Substitutions in a minibinder against a hydrogenase maturation protease

The target is a hydrogenase maturation protease from the Nitrospinae/Tectomicrobia group.

Target sequence: MKEKVVILGVGNLLLRDEGSGIHVLRELQAHYLFEDQVHLVDGGTGGLGLLPLIEGAEHLIVIDAVQTSHPPGTLFRFTPAEILHENTPRLSSHELDLAGVLQLAEILGRVPPSVILFGVQPEDISSYGLDLTPSVQAVVPVLVRLVLEELDRWGVHWRRREDGEPVIPEKGVR

Starting binder: SDEEKYMKFLELLFKLLAISLSKNPDLKEQDKVYRQLQEMAKDNPEFQRILKRGEEIIARKLAQQ

The two are predicted to dock like this:
């Protein structure tokens, strides 16, 4: 049985860099093809609703904006220990409670065995706008590459979609 | 339905975690939510096990503060 992989983008698209996780997810969806075991999931602004989205995952990658003291566009990689311990309250300022959901999953005996959070330091998370600031936009390709490298480490196949490559519909009868 | 009861139980447990781990917990609301969880777990062994595990995790987290 193939190990389930969940790639979860979190954020608020209406507030510029607050949508960083969703923008990275959309880049993955638009330009890459993945095996059926890979689930690209829009988690919105989070909350308890994240629990069913991560359930059954062997590998969970979360992508989110993370407020720190570092310059805009700085990238972070957090492990499960860092996410679940008090010394890493760096999750975004939008009301995502990933730590709470992971704690609930721990209570239920359902924490994914492999969890990685890729974070980016935002520049603007309060102005209305669908586009990222230049500093954050510039690192989106790096975040995409980091996700793909994790898939490589797990032996999960992906390929870049070629320009003009059609989605070939699966015929209903075989 | 059993699924609706399960989801309600999880919603209350999530709320208890949020209150209990906040900087200035509302102790009146905490007690109210905890009593609701206890009532739902009264005759449900699965809910009893989950609540006990939740109590242990909350206690561990508070001890780290």
């Amino acid at each position: 049985m193939k190990e389930k992989v969940v790639i979860l983008g979190v954020g608020n698209l209406l507030l510029r860099d607050e949508g960083s996780g969703i923008h990275v997810l959309r880049e993955l969806q638009a330009h890459y093809l993945f095996e059926d075991q890979v689930h690209l999931v829009d988690g919105g602004t989070g909350g308890l609703g994240l629990l069913p989205l991560i359930e059954g995952a062997e590998h969970l990658i979360v992508i989110d904006a993370v407020q720190t003291s570092h310059p805009p566009g700085t990238l972070f990689r957090f492990t499960p220990a860092e996410i679940l311990h008090e010394n890493t309250p760096r999750l975004s300022s939008h009301e995502l409670d990933l730590a709470g959901v992971l704690q609930l999953a721990e209570i239920l005996g359902r924490v994914p065995p492999s969890v990685i959070l890729f974070g980016v330091q935002p520049e603007d998370i309060s102005s209305y706008g669908l586009d990222l600031t230049p500093s954050v936009q510039a690192v989106v390709p790096v975040l995409v590459r980091l996700v793909l490298e994790e898939l490589d480490r797990w032996g999960v196949h992906w390929r870049r979609r070629e320009d003009g490559e059609p989605v070939i519909p699966e015929k209903g009868v075989r | 339905s059993d699924e609706e009861k399960y989801m309600k139980f999880l919603e209350l447990l999530f709320k208890l975690l949020a209150i209990s781990l906040s900087k200035n917990p509302d102790l009146k609301e905490q007690d109210k939510v905890y009593r609701q969880l206890q009532e739902m777990a009264k005759d449900n062994p699965e809910f009893q096990r989950i609540l006990k595990r939740g109590e242990e995790i909350i206690a561990r987290k508070l001890a780290q503060q």

All structures and changes in binding described here are computed predictions, not measurements.

What happens with p.Phe14Leu and p.Leu17Glu in the binder's first helix? Phe14 lies against the target's Gly47, Leu48, Asp97, Gly100 and Val101, and Leu17 against its Leu104 and Ile107. The variant ranks lower than the start, with no reliable placement on the target. Leucine may fill the ring's space poorly, and glutamate brings charge to a nonpolar surface, though the effects cannot be separated.

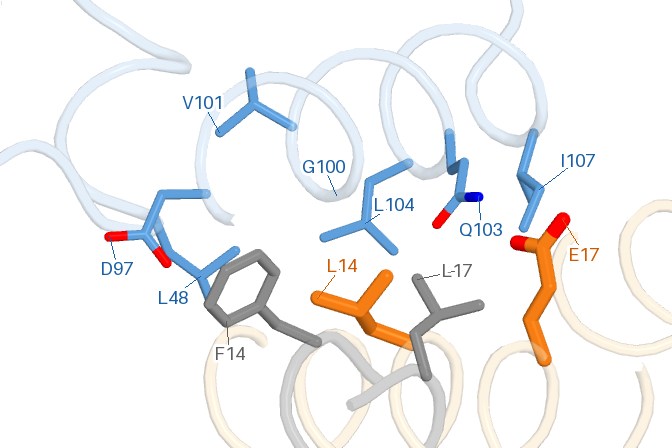
Substitutions p.Phe14Leu and p.Leu17Glu near target Leu48, Gly100 and Leu104, with old side chains gray, new ones orange and target residues blue. These views use one predicted model apiece and draw its polar contacts as dashes; the description keeps to bonds found in a majority of the models.

Can p.Arg53Met, in the binder's third helix, preserve a contact with target Ile107? By the model, this variant is less likely to bind, and its position is uncertain. Methionine could offer similar nonpolar contact, so arginine's polar tip may matter.

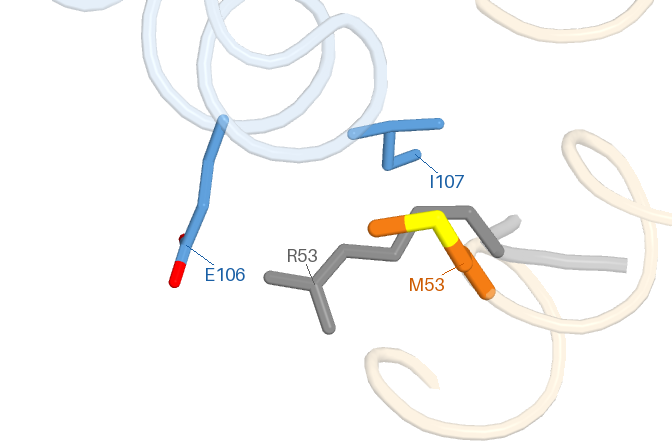
Substitution p.Arg53Met beside target Glu106 and Ile107.

What about p.Leu10Val, p.Leu13Ser and p.Gly54Arg? The first-helix leucines touch target Leu108 and Leu104 respectively, while Gly54, in the third helix, grazes Ile107. The ranking falls, and no dependable complex emerges. Shortening both leucines probably uncovers nonpolar surface, and arginine may fit poorly.

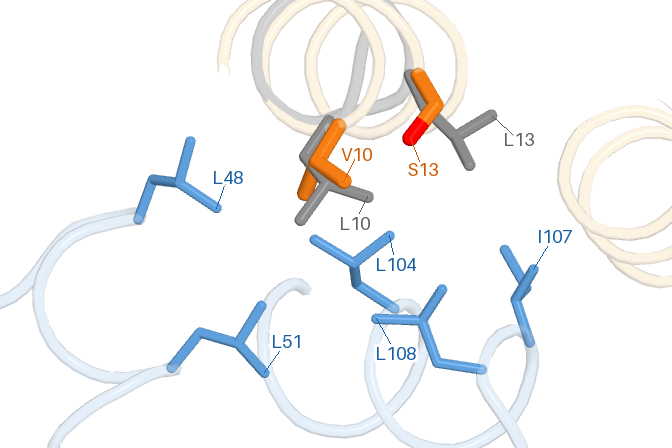
Substitutions p.Leu10Val and p.Leu13Ser, overlaid on the earlier pose, near target Leu104 and Leu108.

How does the binder take p.Leu13Ala, p.Phe14Tyr, p.Leu21Trp and p.Lys61Ile? Leu13 and Phe14 cover the target's surface around Leu104 and Gly100, Leu21 in the same helix meets its Gln103, and third-helix Lys61 hydrogen-bonds to its Leu84 backbone. This variant ranks lower and cannot be placed with confidence. Lost bulk at 13, a buried hydroxyl at 14 or crowding at 21 could each contribute.

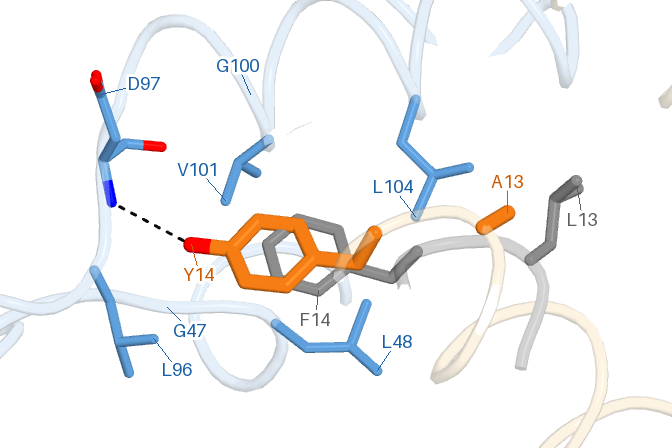
Substitutions p.Phe14Tyr and p.Leu13Ala near target Asp97, Gly100 and Leu104.

Suppose the substitutions are p.Leu10Phe, p.Leu13Met and p.Lys61Ile, replacing the residues on target Leu108, Leu104 and Leu84? Binding becomes less likely by the model, and the arrangement is unresolved. All the replacements are hydrophobic, so shape may count as much as nonpolar character.

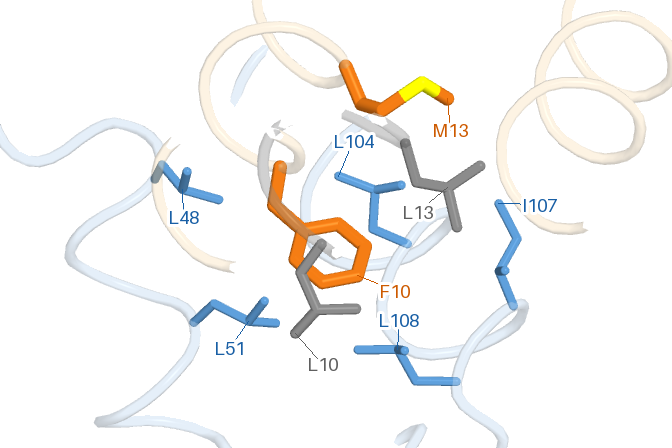
Substitutions p.Leu10Phe and p.Leu13Met near target Leu104 and Leu108.

What does p.Lys61Arg do alone, given the lysine's hydrogen bond to target Leu84? The ranking is essentially unchanged, so the start remains the working design. Arginine rests against Leu84 without that bond, suggesting the bond is dispensable.

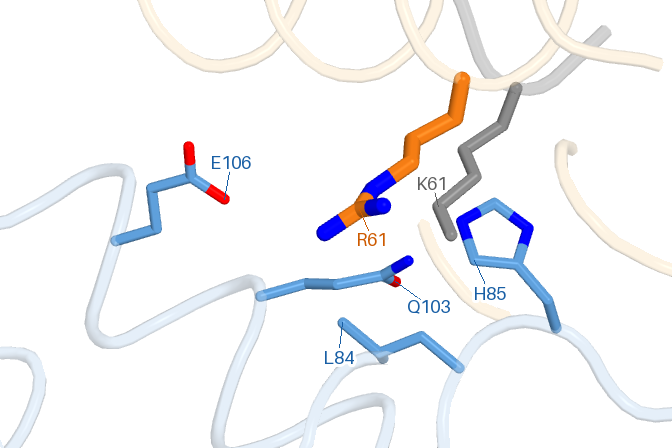
Substitution p.Lys61Arg near target Leu84 and His85.

And p.Leu21Met, where the binder meets target Gln103? It ranks about level and is not kept. Methionine reaches the target's Ala99 as well as Gln103, but the extra contact apparently adds little.

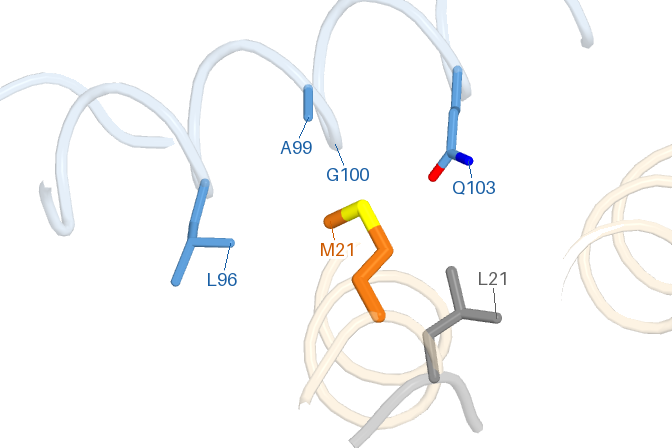
Substitution p.Leu21Met beside target Ala99 and Gln103.

Where do p.Leu10Tyr and p.Ile50Leu lead? Both original residues touch target Leu108, and Ile50, in the third helix, also touches Ile107. They lead to a lower rank and no trustworthy pose. As with phenylalanine, a ring at 10 may be too bulky, although altered branching at 50 could also be responsible.

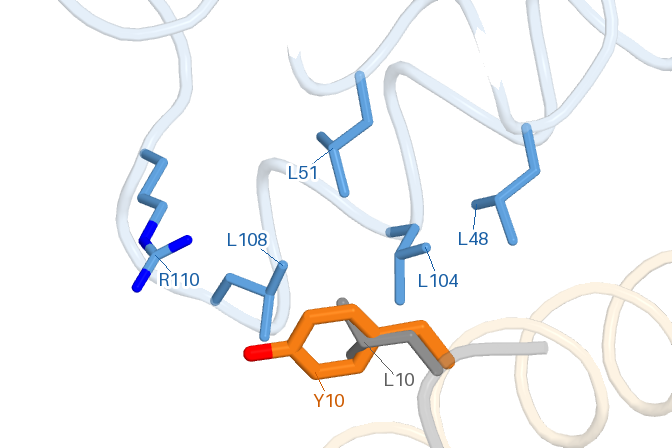
Substitution p.Leu10Tyr near target Leu108 and Arg110.

What follows from p.Leu10Gly, p.Phe14Ala, p.Ile57Leu and p.Lys61Leu? Leu10 and Phe14 form much of the first helix's contact face, third-helix Ile57 meets target Glu106 and Ile107, and Lys61 reaches target Leu84. The model finds this variant less likely to bind and settles on no clear complex. Glycine and alanine remove much nonpolar surface, and glycine may also loosen the helix.

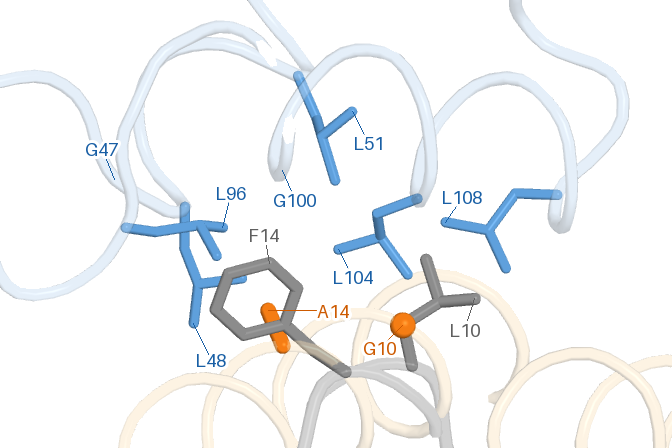
Substitutions p.Phe14Ala and p.Leu10Gly near target Leu48, Gly100 and Leu108.

Does p.Ala18Arg matter, at a first-helix position with no lasting target contact? The variant ranks higher and becomes the working design. Arg18 lies along the target's Leu96 and Asp97 and forms a salt bridge with Asp97, while binder Ile57 gains contact with target Gln103. Arginine probably suits this spot because its long stem can cover the leucine while its tip meets the acid.

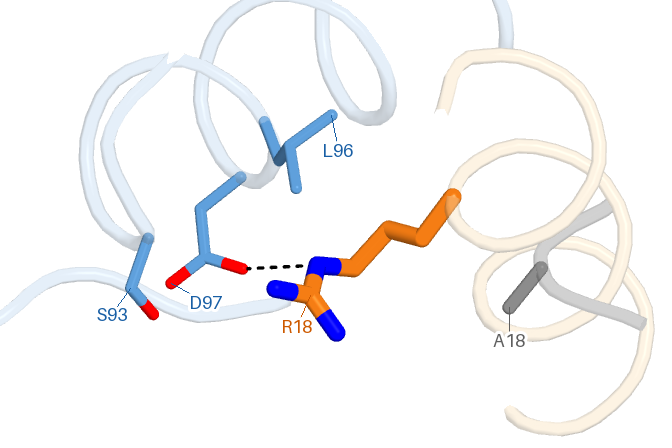
Substitution p.Ala18Arg beside target Leu96 and Asp97.

How does this design respond to p.Tyr6Phe, p.Glu11Asn and p.Arg53Asn? In the first helix, Tyr6 brushes target Leu108 and Glu11 rests on Leu48. Arg53 now both touches Ile107 and hydrogen-bonds to its backbone. The variant ranks lower, with its placement in doubt. Asparagine may be too short at either site, and the methionine result also suggests that 53 needs both reach and a hydrogen-bond donor.

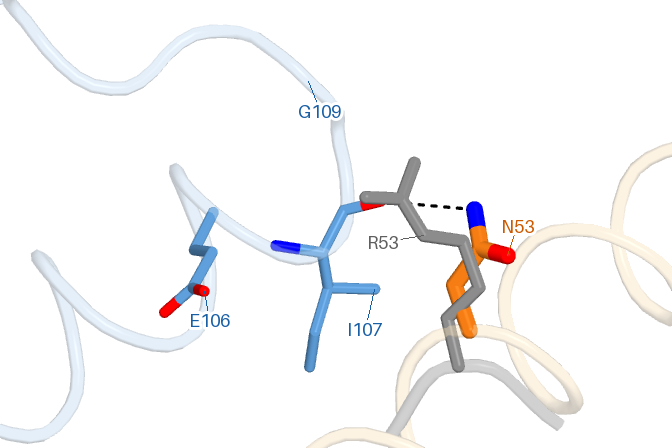
Substitution p.Arg53Asn near target Glu106, Ile107 and Gly109.

What if p.Phe14Lys accompanies p.Arg18Ala, replacing the ring over target Gly100 and the arginine paired with Asp97? The variant ranks far lower, and no credible pose remains. Returning to alanine forfeits the salt bridge, and lysine probably compounds that by placing charge in a largely nonpolar hollow.

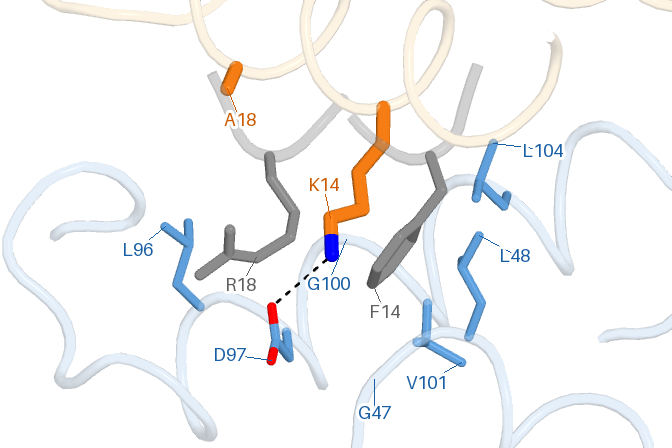
Substitutions p.Phe14Lys and p.Arg18Ala near target Leu96, Asp97 and Gly100.

What comes of p.Lys23Glu, p.Leu27Ile, p.Lys32Glu and p.Gly54Leu? Lys23, in a binder loop, sits near the like charge of target Arg90. Leu27 and Lys32, in the second helix, make no regular target contact, and Gly54 only skims Ile107. By the model, binding is more likely, and all four enter the working design. Glu23 touches the target's Pro89 and forms a salt bridge with Arg90, Leu54 settles against Ile107, and 27 and 32 stay out of contact. Binder Leu13 loses touch with Ile107, and Ile57 with Gln103. Relieved repulsion and fuller packing are both plausible causes, but neither is tested alone.

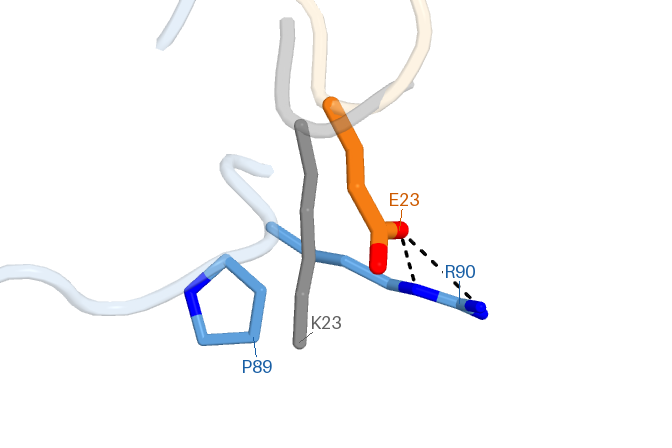
Substitution p.Lys23Glu beside target Pro89 and Arg90.

What is the effect of p.Leu17Ile, p.Gln38Glu and p.Ile57Phe? Leu17 currently touches target Gln103, Leu104 and Ile107, Ile57 touches Glu106 and Ile107, and second-helix Gln38 stays clear. The rank rises, and this becomes the working design. Ile17 adds target Gly100, Phe57 turns to Gln103, and Glu38 remains uninvolved. Binder Arg53 gains a hydrogen bond to the Glu106 backbone, while Leu21 leaves Gln103 and Arg60 loses a salt bridge with Glu106. A closer fit along the target's helix may outweigh those losses.

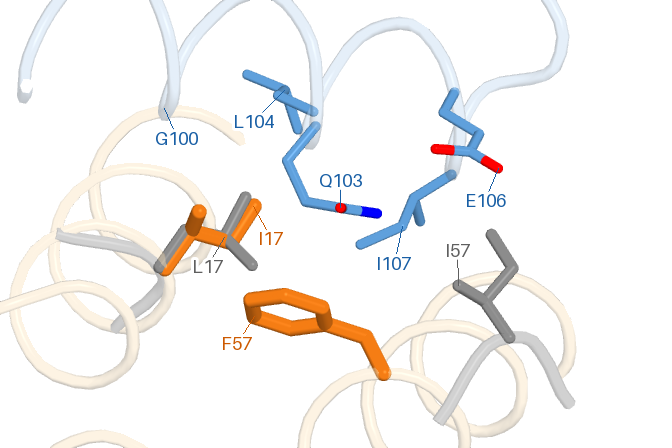
Substitutions p.Leu17Ile and p.Ile57Phe near target Gly100, Gln103 and Ile107.

Does p.Lys5Glu register, at a first-helix site without consistent target contact? The ranking holds steady, and the substitution is left behind. Glutamate is no more engaged than lysine, so charge here probably matters little.

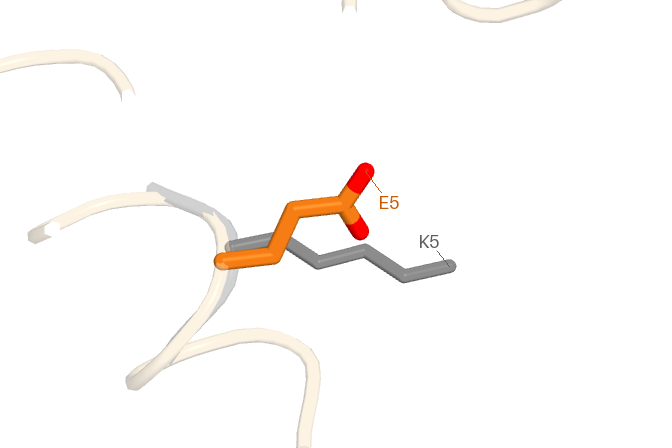
Substitution p.Lys5Glu, with no target residue near enough to draw.

What about p.Ser20Val in the first helix and p.Gln65Met at the binder's tail, where neither original residue holds a target contact? This variant ranks higher, and the working design takes both. Neither new side chain engages the target, although binder Phe57 now also meets Ile107. The contacts do not clearly explain the gain.

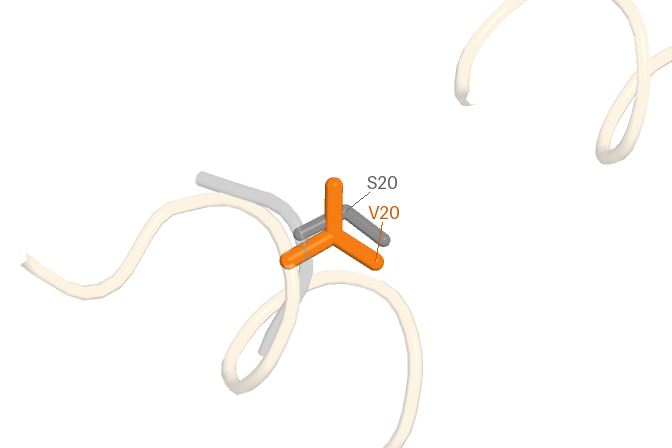
Substitution p.Ser20Val, with no target residue near enough to draw.

How do p.Leu10Gln, p.Leu13Phe, p.Ile17Leu and p.Arg18Thr fare together? The old residues line the target from Leu108 through Leu104 to Gly100, with Arg18 bridging to Asp97. By the model, the variant is far less likely to bind, and the binder shifts. Gln10 keeps Leu108 and hydrogen-bonds to target Arg110, which binder Tyr6 also touches. Phe13 spreads over Leu104, Ile107 and Leu108, Leu17 meets Leu48 and Leu104, and Thr18 only brushes Leu48. Binder Phe14 loses Gly47 and Asp97, and Leu21 loses Ala99. The missing salt bridge and displaced ring probably cost more than the new contacts return.

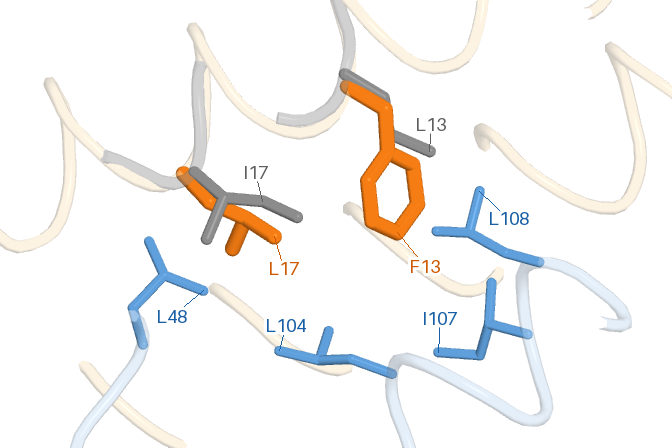
Substitutions p.Ile17Leu and p.Leu13Phe near target Leu48, Leu104 and Ile107, with the old binder overlaid on the new pose.

What happens with p.Leu10Val, p.Leu13Met, p.Glu23Thr and p.Arg60Ile? The leucines sit on target Leu108 and Leu104, Glu23 lies against Arg90, and third-helix Arg60 lightly meets Gln103 and Glu106. The variant ranks lower and is set aside. Val10 makes only glancing contacts with nearby target leucines, Thr23 trades Arg90 for Pro89, and Ile60 disengages. Met13 extends to Ile107 and Leu108, and Phe14 adds Leu104, but this apparently cannot offset looser packing at 10 and the lost charge pairing.

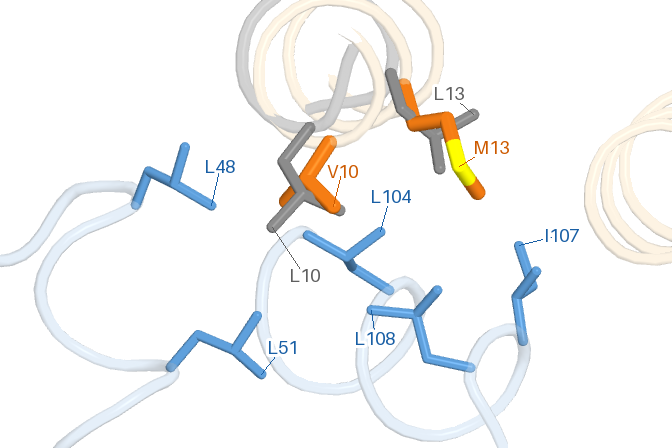
Substitutions p.Leu10Val and p.Leu13Met near target Leu51, Leu104 and Leu108.

The best design overall carries p.Leu17Ile, p.Ala18Arg, p.Ser20Val, p.Lys23Glu, p.Leu27Ile, p.Lys32Glu, p.Gln38Glu, p.Gly54Leu, p.Ile57Phe and p.Gln65Met. It ranks far higher than the start, and its interface is predicted with confidence.

Final binder: SDEEKYMKFLELLFKLIRIVLSENPDIKEQDEVYRQLEEMAKDNPEFQRILKRLEEFIARKLAQM

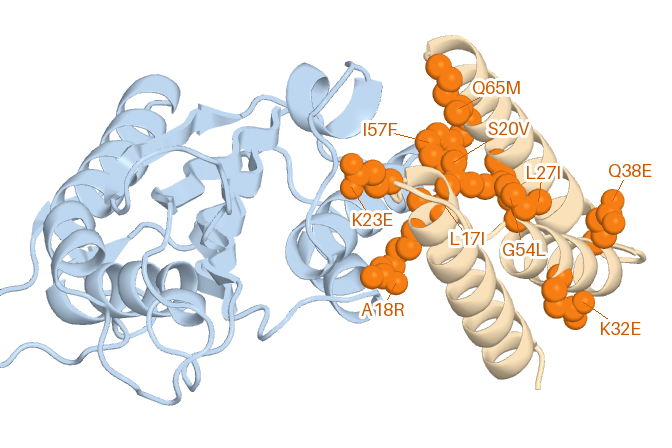
The final complex, with the target pale blue, the binder pale orange and side chains that differ from the start as orange spheres.

What, then, does this target want? The predictions favor a close-fitting nonpolar face on the binder's first helix: leucines at 10 and 13 against target Leu108 and Leu104, phenylalanine at 14 over Gly47, Leu48, Gly100 and Val101, and isoleucine at 17. Position 21 accepts leucine or methionine. From the third helix, Ile50 covers target Leu108, while Leu54 and Phe57 meet Ile107.

Around that face, the predictions favor arginine at 18 for target Asp97 and at 53 for the Ile107 backbone, the preferences best supported by single substitutions. Glutamate at 23 complements target Arg90, though its salt bridge does not persist in the final model. Binder Tyr6 hydrogen-bonds to target Arg110, and Glu11 rests on Leu48.

The predictions disfavor charge at 14 or 17, small side chains at 10, 13 or 14, and rings at 10 or 13, although these lessons all come from combined substitutions. Additional contacts alone do not ensure a higher rank, especially when they come at the expense of Arg18 or the seating of Phe14.